Researcher: The starting design is a 67-residue minibinder against a YecA family protein.

Target: MNDKARLNYDAFTRLLEHHNMVVTAAEVHGVVCGLICGGLAQNDIRWQQHFNGLLNDDFALPSEVQKAVNLLFSRVADELLNQTSFELLLPCDEESLDERLDAMMEWSAAFLAGFGVVQQELNKASEELQEMIQDISSITQVSSDFDQEDEESETAFVVLYEHLKLGAILAFEEFGNGHSQTKRPTIH

Starting design: GPLTKEERIEEIKKDVLKGIKEYLEENPNPSEFEKDIILEPLRFLEKHAKDPEAKQIAAEIQEMLDS

In silico complex, binder last:
Amino acid sequence: MNDKARLNYDAFTRLLEHHNMVVTAAEVHGVVCGLICGGLAQNDIRWQQHFNGLLNDDFALPSEVQKAVNLLFSRVADELLNQTSFELLLPCDEESLDERLDAMMEWSAAFLAGFGVVQQELNKASEELQEMIQDISSITQVSSDFDQEDEESETAFVVLYEHLKLGAILAFEEFGNGHSQTKRPTIH
Amino acid sequence: GPLTKEERIEEIKKDVLKGIKEYLEENPNPSEFEKDIILEPLRFLEKHAKDPEAKQIAAEIQEMLDS
């Protein structure tokens, strides 16, 4: 196992820019997570149609981008299903706090868009998940006026990040569904 | 054995609360903006964390904020 084989924001961003894509890596990851956490099955061929509608104006992705998104989809599904560490795809800690916050808000909006496309029965969810979805919606509204010289702002960002991660995990546990979920039991 | 899905979620909730507590211990006078950012997760966790240790941590955080 190679921990450094995890997602890389900069490499994915360069791929998107090379192909003149207007979406960010955070938005791509957010939509993929939203689709999966909303209940889309891993083997559901419609996931690509939902993705293209949300992020690419219904146009098909360039071949190299499509391959990267397919790999991303499989990795996210495996991370959520097999209880491995799940992380949001965001700029690294060396980037400015404003840039990282902007990406986190992009991720959150993208997550809600993907989730809302596939989950039509949120009213049947637990009160806990309904309130978490409201919290995630509030995060999309967060102002990017962090004081970048303030170390306390960095720690506050981390709290918000972990809350978003918890939200995705809760959504997956209540609505997550798919071929992998039923055919990939936890290894003991 | 491995944790159940519910137990894993409760551990994550507890970890978030520990992070908030550590933040406040290191930064006892956070700005109003920083307070607003952590208050939403805190309110959520105070209501929905089921683990007794997590509930104790939430209570300690609230006392730190009230003092």

How does it sit?

Modeller: Every structure and effect here is predicted, with no binding measurements behind it. Two binder helices lay I9, I12, I20, I37, P41 and F44 along a largely nonpolar strip of the target, including V159, L160, H163, L166, I169 and L170. Acidic target residues border that strip.

Researcher: Could the binder replacements F33->L and F44->I together weaken the interaction?

Modeller: Yes, they likely weaken it greatly, leaving no reliable pose. In helix 2, F33 rests against target F146, and F44 against target E128, E131, M132, H163 and L170. Smaller side chains may cover less surface, but this trial cannot separate the two.

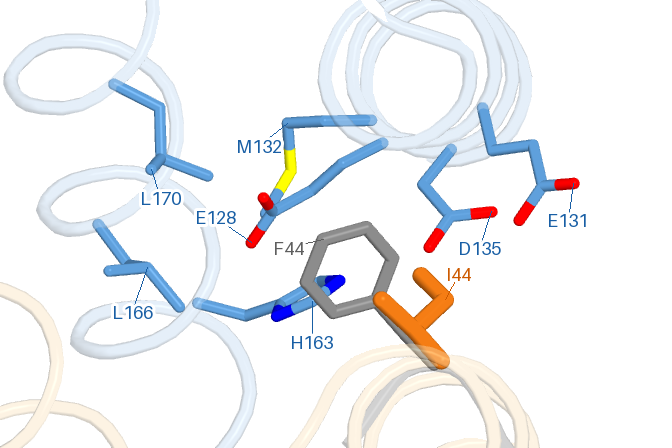
F44->I on the starting pose near target M132 and H163, with the old side chain gray, the new one orange and target residues blue. Dashes in these pictures mark polar contacts in a single prediction; the discussion ignores those that don't recur across predictions.

Researcher: Do K13->M and F44->Y make this a weaker binder?

Modeller: Yes, a far weaker one in the prediction, with no dependable placement. Methionine cannot keep the salt bridge from K13, in helix 1, to target E128, and tyrosine adds a hydroxyl to accommodate. Either could be responsible.

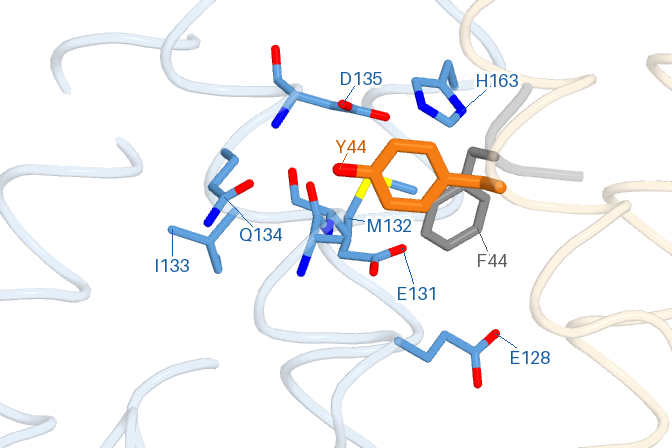
F44->Y on the starting pose near target E131, M132 and H163.

Researcher: In the model, does R8->I tighten or loosen the complex?

Modeller: It loosens it sharply, and the pose becomes uncertain. R8, in helix 1, lies against target Q83, whose amide may suit a long polar neighbour better than a branched hydrocarbon.

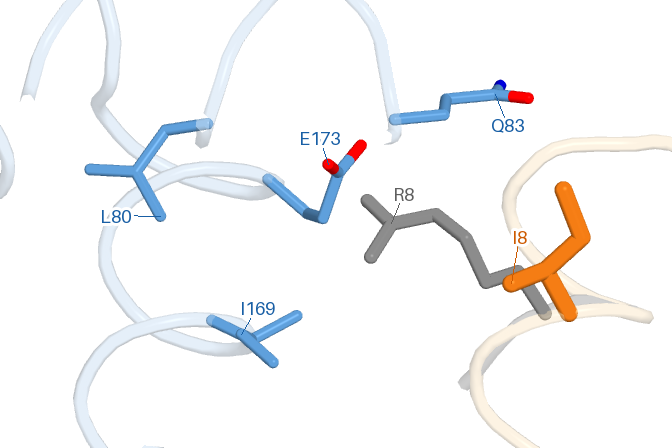
R8->I on the starting pose near target Q83.

Researcher: Could H48->K weaken the interaction?

Modeller: Yes, a large loss is predicted. H48, in helix 2, touches target E128 and hydrogen-bonds to target E131. The lysine variant has no trustworthy pose, suggesting that positive charge cannot substitute for histidine's geometry.

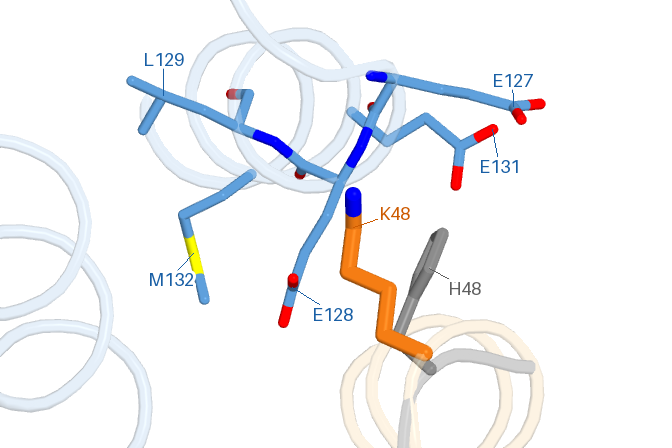
H48->K on the starting pose near target E128 and E131.

Researcher: Does F44->L alone make the binder weaker?

Modeller: Yes, much weaker as modelled, with its placement unresolved. Leucine stays nonpolar, but probably cannot span target M132, H163 and L170 as the ring does.

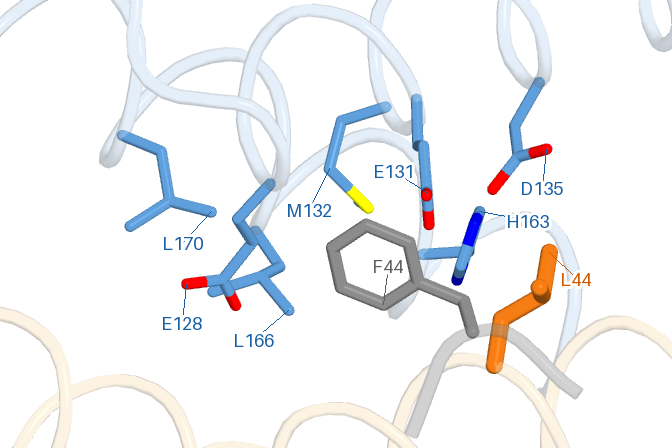
F44->L near target M132, H163 and L170.

Researcher: Does P2->L tighten or loosen the modelled complex?

Modeller: It loosens it greatly, and no clear pose emerges. P2, in the binder's opening loop, touches target H188. That lone contact does not readily explain so large an effect.

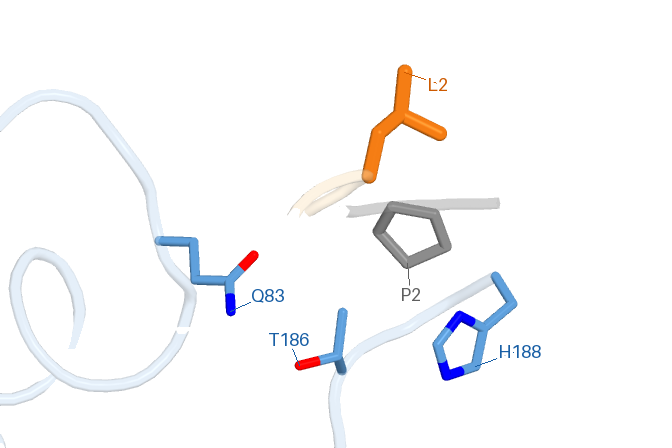
P2->L on the starting pose near target T186 and H188.

Researcher: Could I9->R with I20->Y weaken the interaction?

Modeller: Yes, predicted binding drops steeply, without a reliable pose. In helix 1, I9 meets target I169, L170 and E173, while I20 meets target V159. Charge on a largely nonpolar patch, a bulky ring, or both may be the cause.

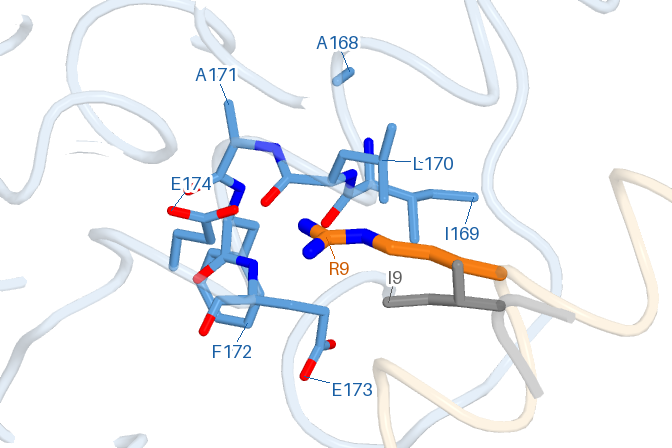
I9->R on the starting pose near target I169, L170 and E173.

Researcher: Does K5->A make this a weaker binder?

Modeller: Yes, far weaker by prediction, and its position is uncertain. K5, in helix 1, lies against target E173. Alanine lacks both the reach and the positive charge that plausibly suit that acid.

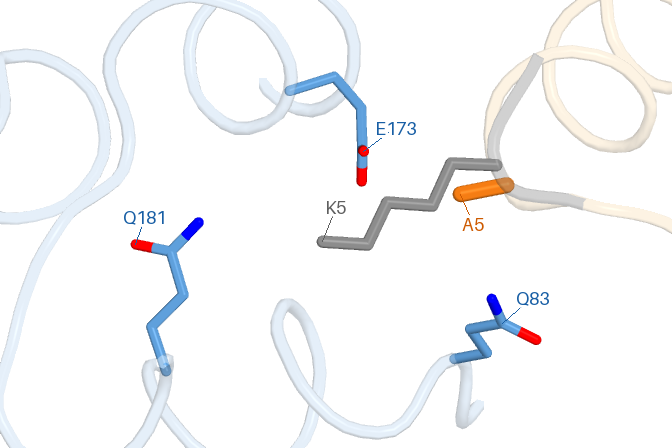
K5->A on the starting pose near target Q83 and E173.

Researcher: In the model, does I9->V tighten or loosen the complex?

Modeller: It loosens it severely, again without a dependable pose. Valine is just one carbon smaller, so the fit against target I169 and L170 may be exacting, or the starting complex marginal. The start remains the best design so far.

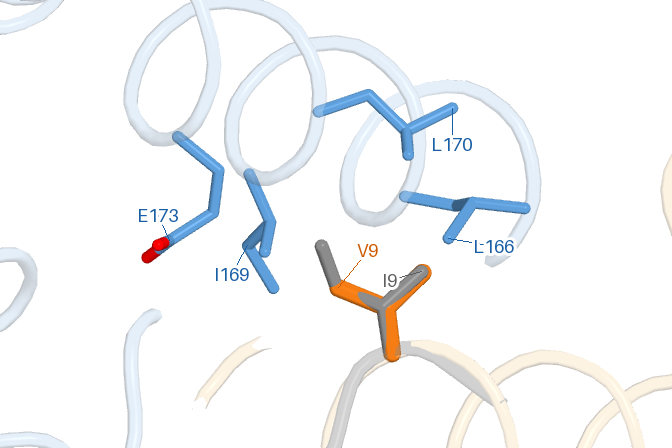
I9->V on the starting pose near target I169 and L170.

Researcher: Could E34->M weaken the interaction?

Modeller: Unlikely; it is predicted to strengthen it greatly. E34, in helix 2, hydrogen-bonds to target S153 but holds its negative charge near target D150 and E152. Methionine instead nestles against target E152, T155 and A156, probably relieving repulsion while adding packing. Binder S31 gains a hydrogen bond to target E152 and binder I37 reaches target V159, although binder I12, V16 and N27 lose contacts. This becomes the best design so far.

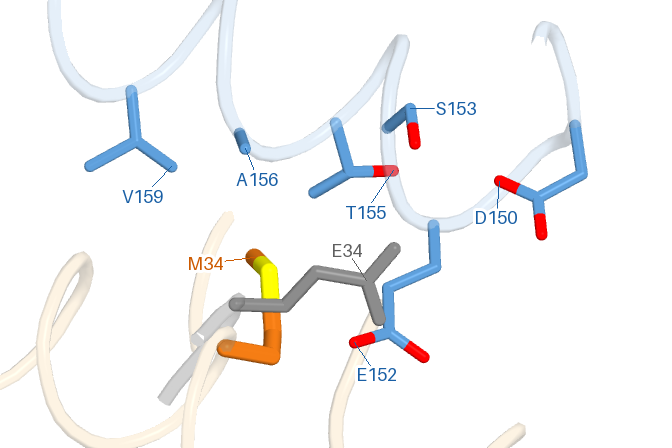
E34->M near target D150, E152, T155 and A156.

Researcher: With M34 kept, does I20->Y make the binder weaker?

Modeller: Yes, weaker in the prediction. I20 now only grazes target V159. Tyrosine makes fuller contact there, but binder E40 loses its hydrogen bond to target S138, so the ring may shift the fit elsewhere.

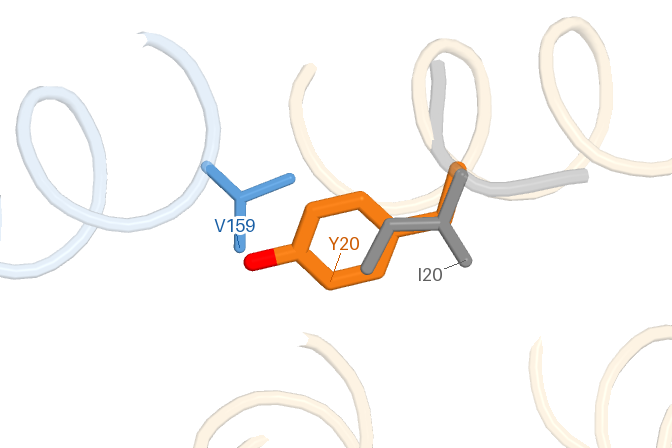
I20->Y near target V159.

Researcher: Do T4->R and S31->Y tighten or loosen the modelled complex?

Modeller: They loosen it. Both sit in loops, and position 4 has no lasting target contact before or after. Y31 leans on target E152, with a backbone hydrogen bond in place of serine's bond. Binder I12, V16 and N27 regain contacts, but M34 loses target T155, and I37 loses target A156 and V159. That trade may favor keeping helix 2 seated.

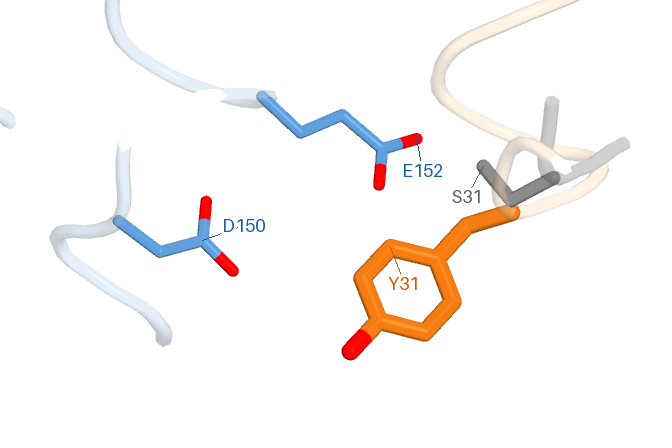
S31->Y near target D150 and E152.

Researcher: Could T4->W weaken the interaction?

Modeller: Yes, it is expected to. Tryptophan reaches target Q83, where threonine has no stable contact, but binder I37 loses target V159. A gain at the edge may cost packing at the centre.

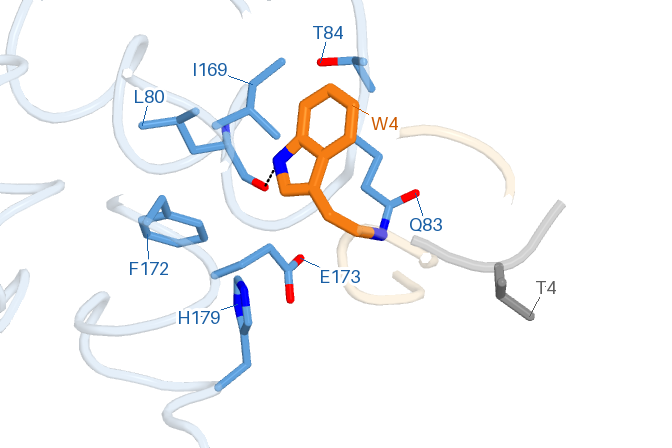
T4->W near target Q83, with the old binder laid onto the new pose.

Researcher: Does K13->R make this a weaker binder?

Modeller: Yes, far weaker as computed. Both side chains form a salt bridge with target E128, but only lysine also lies against target L166. Its fit seems to matter alongside its charge.

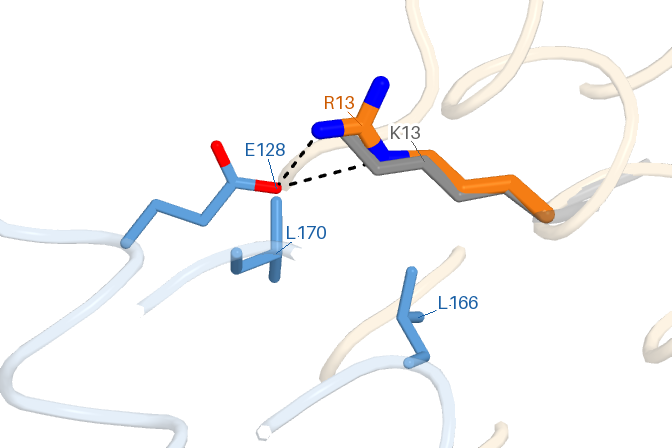
K13->R near target E128 and L166.

Researcher: In the model, do F44->R and Q62->R tighten or loosen the complex?

Modeller: They tighten it. R44 gives up the ring's contacts with target E128, M132 and L170, keeps target H163, and forms salt bridges with target E131 and D135. Binder E40, P41 and H48 each lose a contact. Position 62, in helix 3, has no steady partner on the target either way, so the bridges are the likelier cause, though neither replacement is tried alone. Both join M34 in the best design so far.

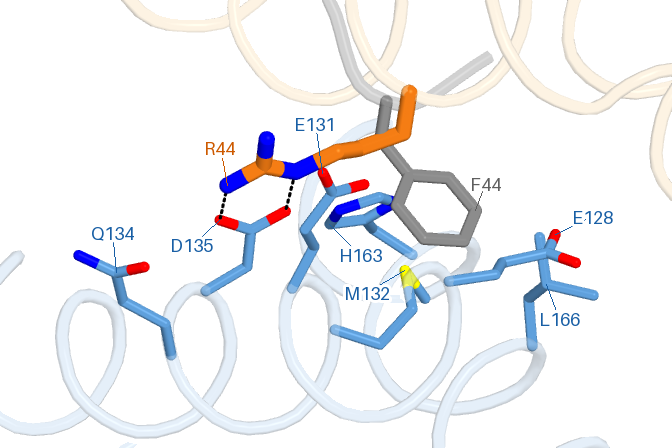
F44->R near target E131, D135 and H163.

Researcher: Could R8->T with H48->V weaken the interaction?

Modeller: Yes, the predicted loss is large, and no reliable pose remains. Threonine may be too short to meet target Q83 as R8 does, and valine cannot supply H48's hydrogen bond to target E131. Their separate effects are unknown.

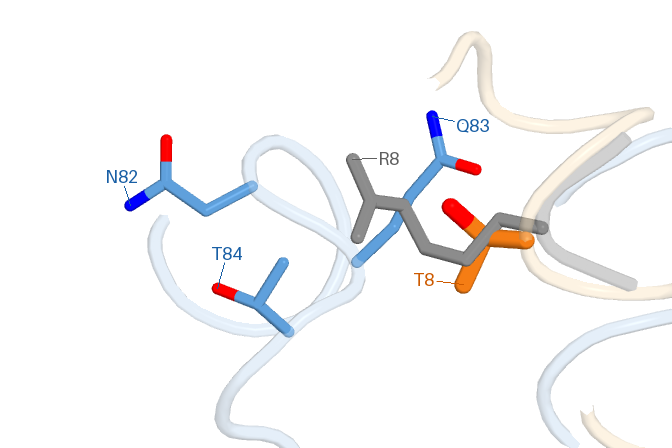
R8->T on the earlier pose near target Q83.

Researcher: Does E40->I make the binder weaker?

Modeller: No, stronger in the prediction, and it is kept. E40, in helix 2, presses a negative charge against target D135. Isoleucine holds that contact, presumably without the repulsion, and adds target H163. Binder P41 regains target V159, and binder K47 settles against target E131.

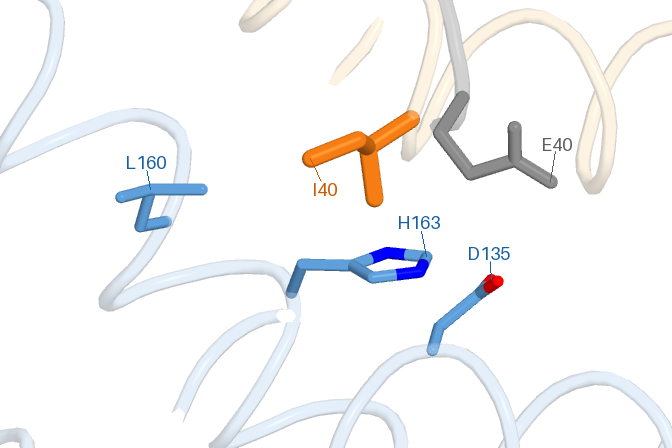
E40->I near target D135, L160 and H163.

Researcher: Which design is best overall?

Modeller: The one carrying E34->M, E40->I, F44->R and Q62->R. It has a confidently modelled interface and is predicted to bind far better than the start.

Final design: GPLTKEERIEEIKKDVLKGIKEYLEENPNPSEFMKDIILIPLRRLEKHAKDPEAKQIAAEIREMLDS

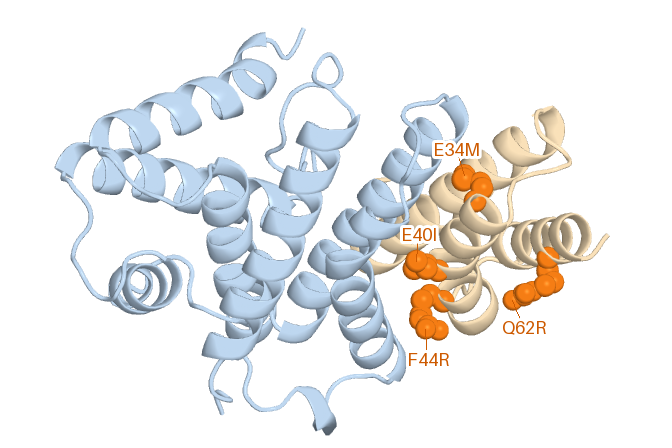
The whole final complex, with the target pale blue, the binder pale orange and side chains that differ from the start as orange spheres.

Researcher: What does this target want from a binder?

Modeller: The predictions favor a nonpolar face on helix 2, with binder F33, M34, I37, I40 and P41 covering target F146, A156, V159, L160 and H163. Beside it, they favor partners for the target's acids: binder R44 for E131 and D135, K47 for E127 and E131, and H48 for E131. In helix 1, they favor isoleucine at 9 against target I169 and L170, lysine at 13 between target E128 and L166, and the long basic K5 and R8 near target E173 and Q83.

They disfavor acids at binder positions 34 and 40, and bulky rings at 4 and 20. Even conservative replacements, such as I9->V and K13->R, can be costly in the model, so shape deserves as much care as charge.